# Side-chain changes in a minibinder against a DUF837 domain-containing protein

The target is a DUF837 domain-containing protein from Methylobacteriaceae.

Target sequence: MPFAVSPFSTSPPIVERVKAYRSFLFDRWVEAKRHAQVSEDPADHRAAVDAYTAFMRAHLSSEERTRLDLEDEIACLTVENGRLQARLHTPEEHHG

Starting binder, the first reference: MYDTLIRILDSMMRIIRRAFERVVEELREAGREEAVRILREDFGGPQRDARALRRALVRARRAA

A model of the two together, with the target as the first chain:
């Protein structure tokens, strides 16, 4: 039996597993979005945002995911730096 | 600060737009035209929000 793949294998190829995962995420997003459209609960809106984010991230390359994560971190640090700069203008703390 | 945030917003939106177009093509090739329609319908909102945020950041930069 010279075949590379056993007919009894239960491990789908990685391409098929990725497609199944993306399809699952899409269906989850569509359902969450439809629920949020008729719900007044902010938690349902957040669930729709989270489902969208997971779906889109599943279509990003590793480089793109890393780039987005780094850009988000830079934005957070940029905002925090501005807040810290504002605190440093307290006169009583500059007896040094 | 504002220059950095505007650059980051532009970079993130470029990545997301490219991913969106790949997703649409993948769904179309799979014959999922209803999924394509749903995706296109909802993508306009985030684009408008990003443009509004960009305009607000530009105004804040100008006022600083």
């Amino acid at each position: 039996m010279p075949f590379a793949v056993s007919p009894f294998s239960t491990s789908p190829p990685i391409v098929e597993r990725v497609k199944a995962y993306r399809s699952f995420l899409f269906d989850r997003w569509v359902e969450a979005k439809r629920h949020a459209q008729v719900s007044e609960d902010p938690a349902d809106h957040r669930a729709a945002v989270d489902a969208y984010t997971a779906f889109m991230r599943a279509h990003l390359s590793s480089e793109e995911r890393t780039r987005l994560d780094l850009e988000d971190e830079i934005a957070c640090l940029t905002v925090e730096n501005g807040r810290l700069q504002a605190r440093l203008h307290t006169p009583e703390e500059h007896h040094g | 600060m504002y220059d950095t945030l505007i650059r980051i917003l532009d970079s993130m939106m470029r990545i997301i737009r490219r991913a969106f177009e790949r997703v649409v093509e993948e769904l179309r090739e799979a014959g999922r035209e209803e999924a394509v329609r749903i995706l296109r319908e909802d993508f306009g909102g985030p684009q408008r929000d990003a443009r509004a945020l960009r305009r607000a950041l530009v105004r804040a930069r100008r006022a600083a």

All structures and binding effects are computed rather than measured, and may be mistaken.

## Trial 1: R22Y

Under R22Y, the interface is predicted to become weaker. In helix 1, binder R22 forms a salt bridge with target E64 and a hydrogen bond to the backbone of target H59. Tyrosine cannot keep the charge pair, and the variant has no reliable placement on the target. The reference stands.

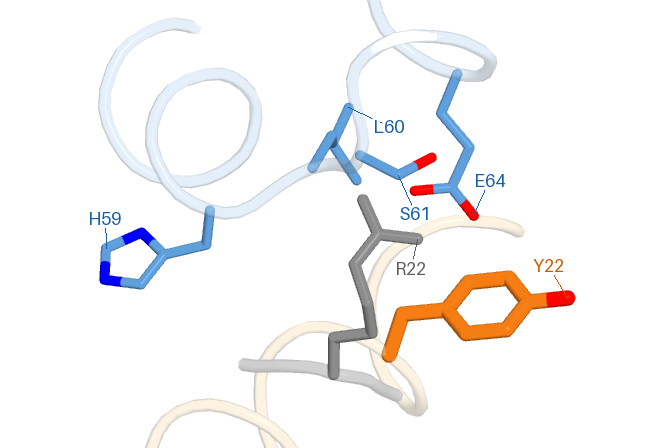
R22Y, with the old side chain in gray, the new one in orange and target H59, L60, S61 and E64 in blue. These views use one predicted model apiece and draw its polar contacts as dashes; the description keeps to bonds found in a majority of the models.

## Trial 2: F20Y

With F20Y, the binder's modelled hold is essentially unchanged. Either ring at this helix 1 position only grazes target M56, and the added hydroxyl finds no partner on the target. F20 stays.

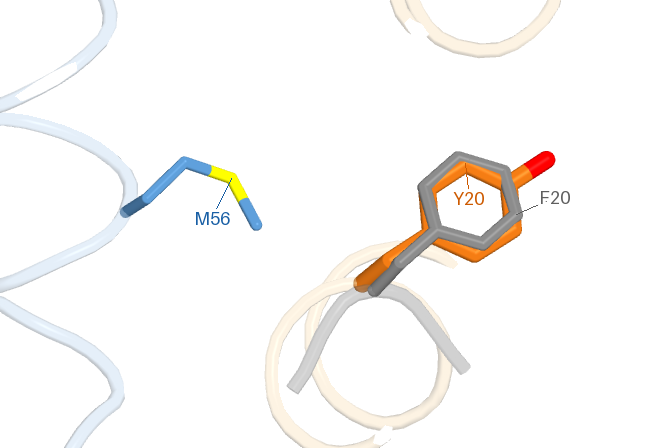
F20Y beside target M56.

## Trial 3: I38E

If I38E is applied, binding is expected to go down. Binder I38, in helix 2, lightly touches target V30 and K33, whereas the glutamate variant cannot be placed with confidence. Such marginal contacts do not readily explain the loss. I38 is kept.

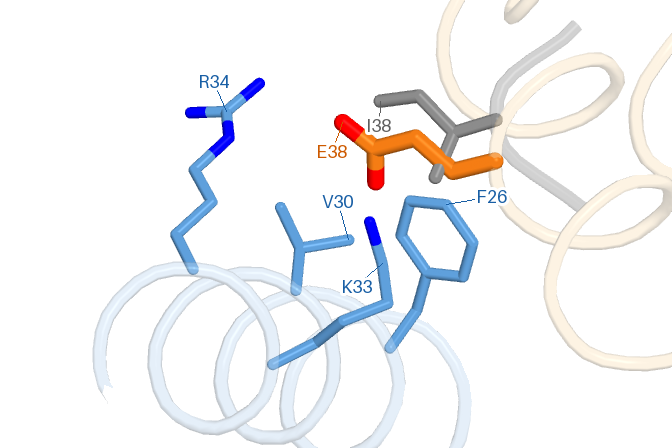
I38E laid onto the reference pose, near target F26, V30, K33 and R34.

## Trial 4: E34D+I38S

Following E34D+I38S, the binder is predicted to bind more weakly. In helix 2, binder E34 has no lasting target contact and I38 lies at the interface edge. The variant's pose is uncertain. A second polar replacement for I38 hints that nonpolar character matters there, although E34D may contribute. Neither change is kept.

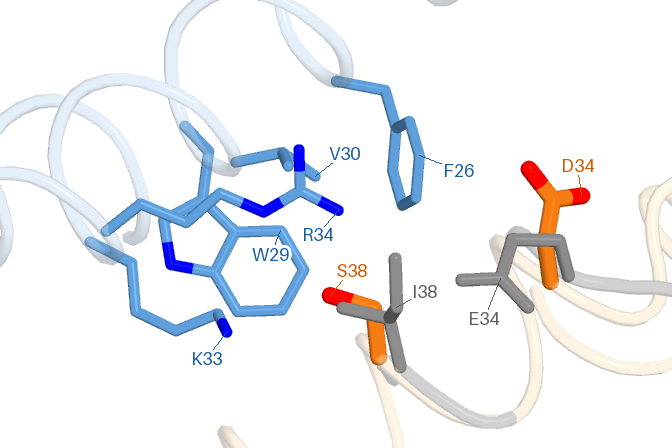
E34D+I38S laid onto the reference pose, near target F26, W29, V30, K33 and R34.

## Trial 5: D42E

Under D42E, the computed interface becomes stronger. Both acids, in helix 2, rest against target W29 and K33 and form a salt bridge with that lysine. Since the partners are the same, glutamate's extra methylene may simply let the charges meet with less strain. This variant becomes the reference.

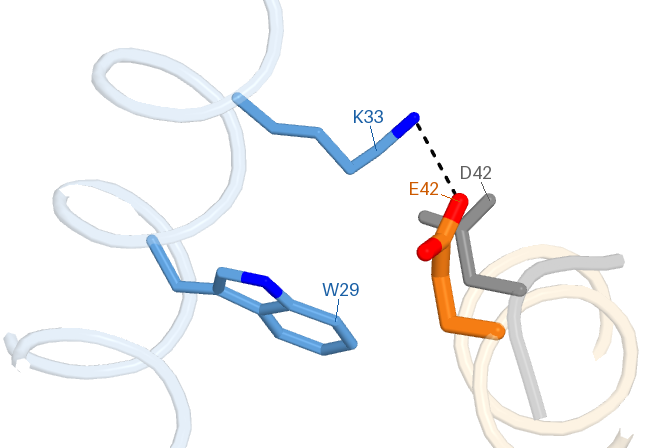
D42E with target W29 and K33.

## Trial 6: S11N

With S11N, the predicted hold loosens. Binder S11, in helix 1, donates a hydrogen bond to target E71. Asparagine keeps that bond and adds packing against E71, so the contacts do not account for the decline. S11 remains.

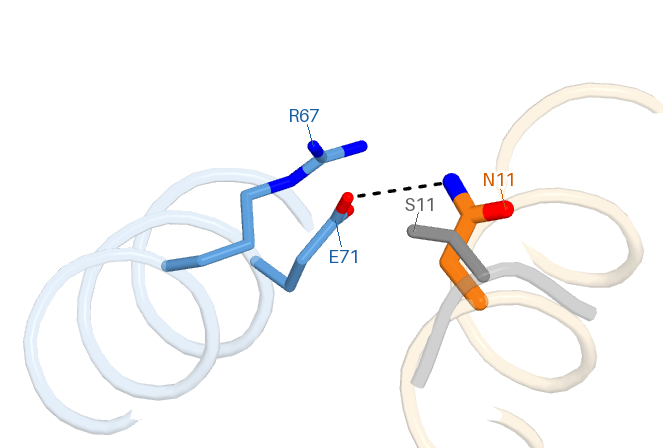
S11N near target R67 and E71.

## Trial 7: P46Q

If P46Q is applied, predicted binding goes up sharply. Binder P46 makes no steady target contact, while glutamine lies against target Y52 and hydrogen-bonds to it. Binder E42 also trades its packing against target K33 for Y52, keeping the salt bridge. Proline lacks a backbone amide hydrogen, so replacing it may additionally steady helix 2. The change enters the reference.

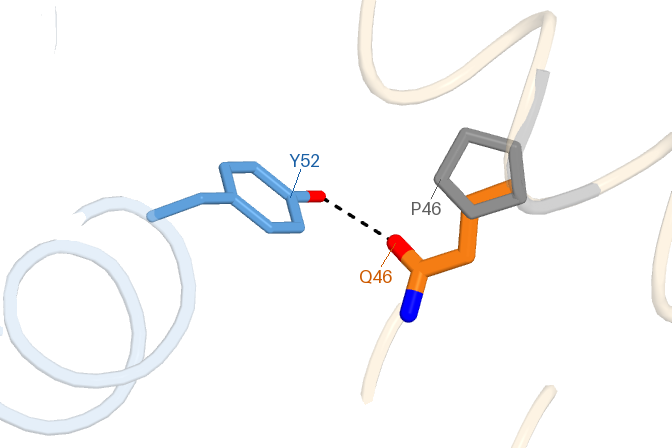
P46Q beside target Y52.

## Trial 8: I15D

Following I15D, the binder is expected to bind more weakly. In helix 1, binder I15 nestles against target E64, R67 and L68. Aspartate retains the L68 contact and gains a salt bridge with R67, but sits close to the like charge of target E71. Repulsion and the cost of shedding water probably outweigh the new pairing. I15 stays.

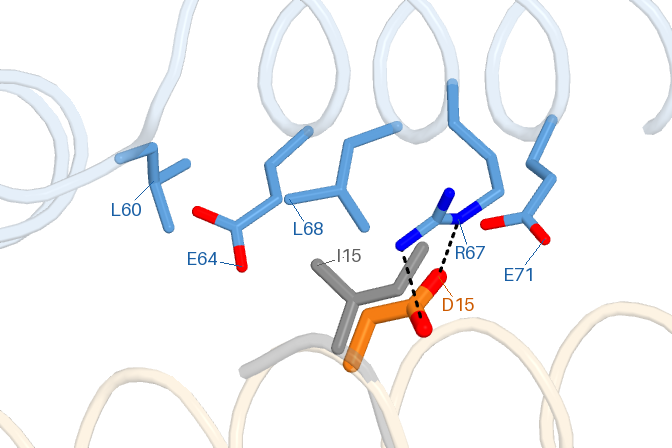
I15D among target L60, E64, R67, L68 and E71.

## Trial 9: R22Y

Under R22Y, now made alongside binder E42 and Q46, the modelled interface is neither stronger nor weaker. Tyrosine leans on target H59, in place of arginine's hydrogen bond there and its salt bridge with target E64. The contrast with trial 1 suggests that a better-anchored helix 2 makes these polar links dispensable. The reference retains R22.

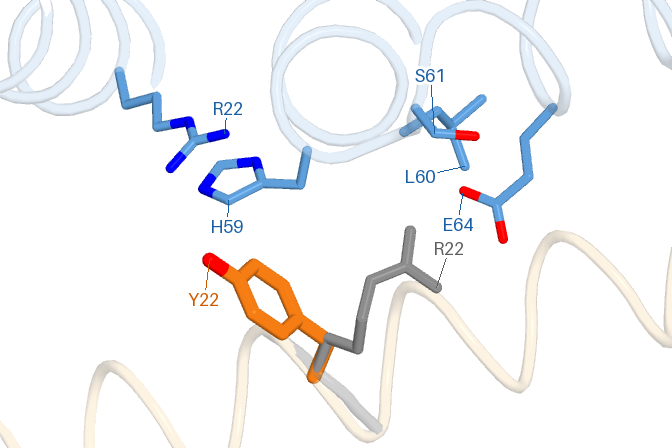
Binder change R22Y with target R22, H59, L60, S61 and E64.

## Trial 10: E26L+A35M

With E26L+A35M, the computed hold is about the same. In helix 1, binder E26 gives up its salt bridge with target R22, and leucine only brushes target H59. In helix 2, methionine meets target F26 just as alanine does. The changes may each be neutral or may cancel, and neither is carried forward.

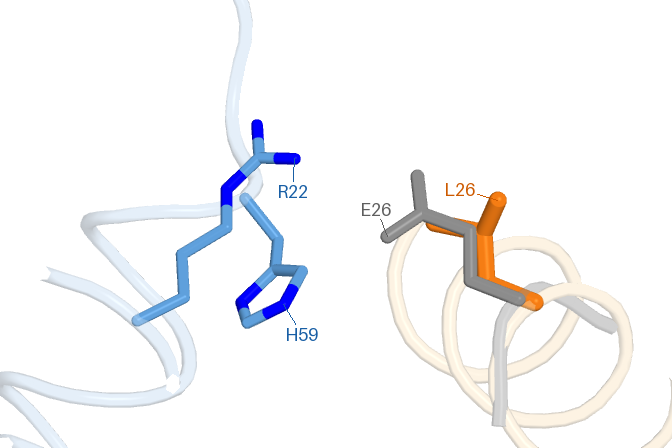
E26L near target R22 and H59.

## Trial 11: I15Q+E26K

If I15Q+E26K is applied, binding is predicted to fall steeply. No dependable pose emerges, so only the old contacts offer clues. Glutamine puts a polar group where binder I15 meets target L68, and lysine reverses the charge facing target R22. Either could be responsible, and both are dropped.

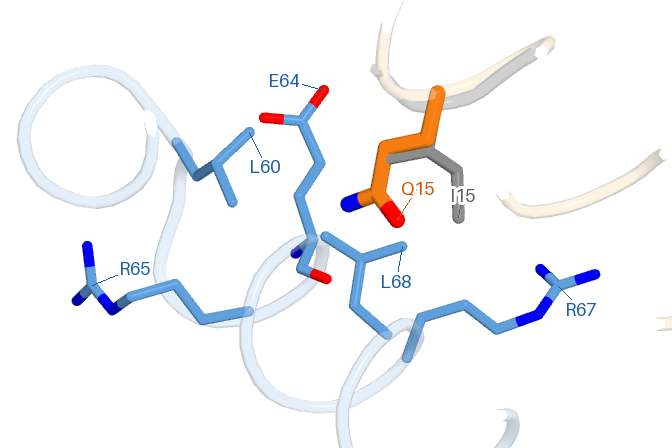
I15Q laid onto the reference pose, among target L60, E64, R65, R67 and L68.

## Trial 12: A35I+I38Y

Following A35I+I38Y, modelled binding is weaker. Both helix 2 positions gain contacts: isoleucine reaches target F55 as well as F26, while tyrosine extends from target W29 to F26 and V30 and hydrogen-bonds to target R34. Binder M12 also picks up target D72.

However, binder V23 loses target F55, and the salt bridge between binder E26 and target R22 breaks. Added bulk on one helix may be displacing the other. The reference is unchanged.

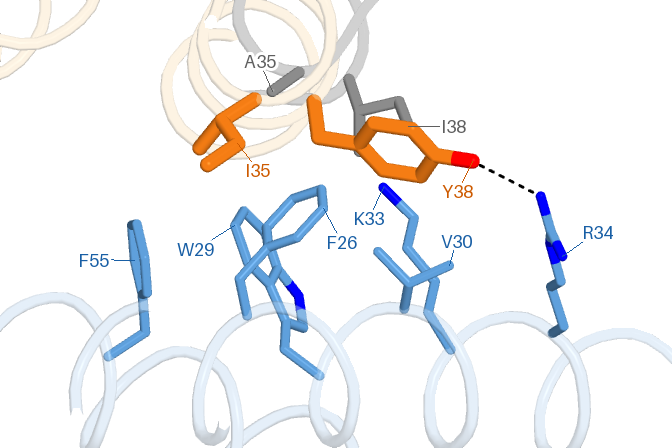
A35I+I38Y with target F26, W29, V30, R34 and F55.

## Trial 13: I16S

Under I16S, the interface is expected to weaken. Binder I16, in helix 1, just reaches target M56 and L68, and serine makes no consistent contact. A small polar side chain probably leaves this hydrophobic patch less well covered. The change is not kept.

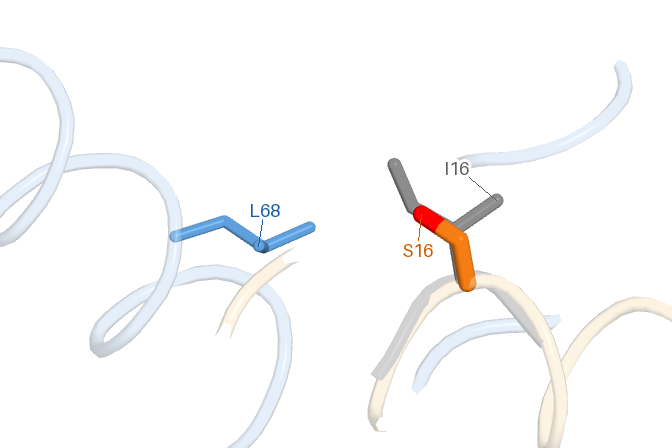
I16S near target L68.

## Trial 14: I16Y+V23A

With I16Y+V23A, the predicted hold tightens. Tyrosine settles against target M56 and L68, which isoleucine only skims, and alanine preserves valine's contacts with target F55 and H59. Elsewhere in helix 1, binder A19 gains target M56 and L60, binder E26 gains target K19, and binder I15 loses target E64.

A larger residue at one point and a smaller one two turns later may seat the helix more closely, though neither change is tested alone. The pair joins the reference.

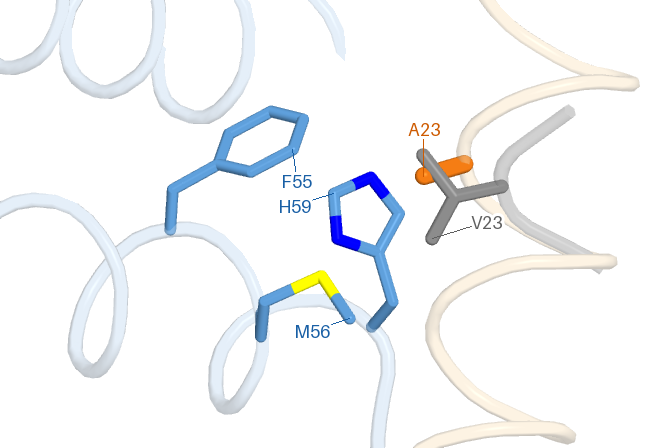
V23A with target F55, M56 and H59.

## Trial 15: E26F

If E26F is applied, computed binding stays flat. Binder E26 touches target K19 and pairs with target R22. Phenylalanine instead spreads across target K19, R22, S23 and H59, while binder L27 gains target F55. The broader packing seems only to repay the lost salt bridge, and E26 stays.

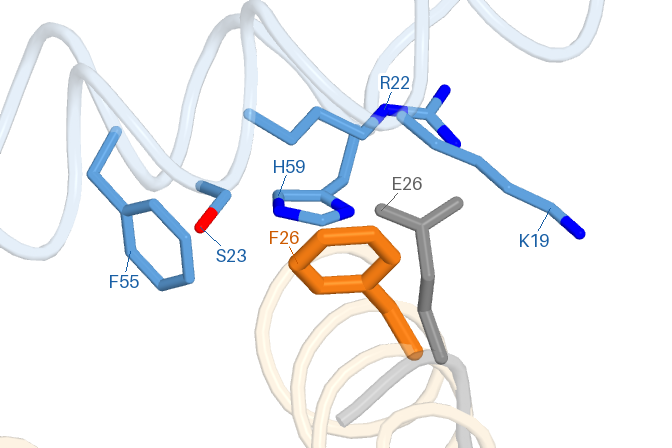
E26F among target K19, R22, S23, F55 and H59.

## Trial 16: I15G

Following I15G, the binder is predicted to bind about as strongly as before. In this reference, binder I15 contacts target L60, R67 and L68, whereas glycine scarcely reaches L60. That packing appears dispensable here, suggesting that I15D suffers from the charge it introduces, although the two trials use different references. I15 is retained.

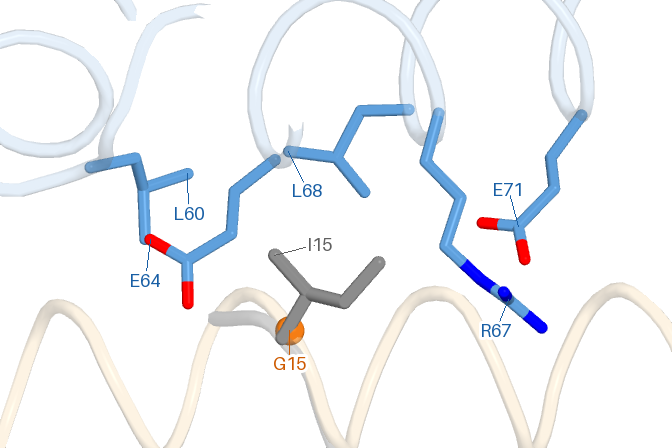
I15G near target L60, E64, R67, L68 and E71.

## The best design: I16Y+V23A+D42E+P46Q

The variant from trial 14 ranks highest. It is predicted to bind far more strongly than the starting design, and its interface is modelled with confidence.

Final sequence: MYDTLIRILDSMMRIYRRAFERAVEELREAGREEAVRILREEFGGQQRDARALRRALVRARRAA

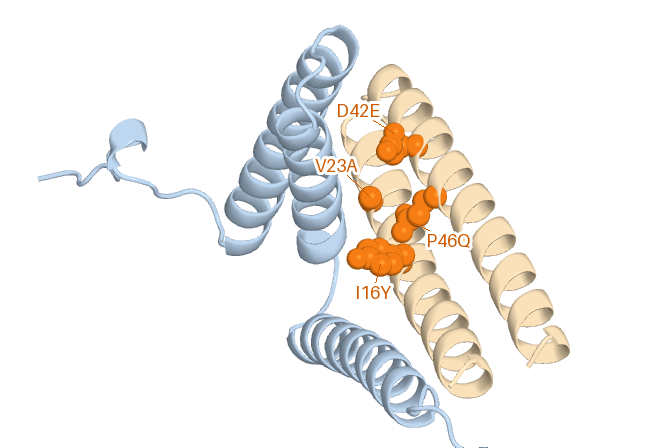
The whole final complex, with the target in pale blue, the binder in pale orange and the side chains changed by I16Y+V23A+D42E+P46Q as orange spheres.

## What the target wants from a binder

On helix 2, the predictions favor long polar side chains: glutamine at binder position 46 to hydrogen-bond with target Y52, and glutamate at 42 to pair with target K33. Nearby, binder A35, I38 and L39 cover the aromatic surface of target F26, W29 and F55.

On helix 1, they favor tyrosine at 16, over target M56 and L68, combined with alanine at 23, against target F55 and H59. Serine is preferred to asparagine at 11, facing target E71. Binder L5, I8 and M12 provide nonpolar contacts along the target helix from L68 to V79, though no trial tests them. In the improved references, position 15 tolerates glycine, and 22 and 26 can each exchange a salt bridge for aromatic packing, without predicted gain.

The predictions disfavor proline at binder position 46, aspartate at 15, serine at 16 and glutamate at 38, as well as the combinations E34D+I38S, A35I+I38Y and especially I15Q+E26K. Added contacts alone are a poor guide, particularly when they bring like charges together or cost contacts on the other helix.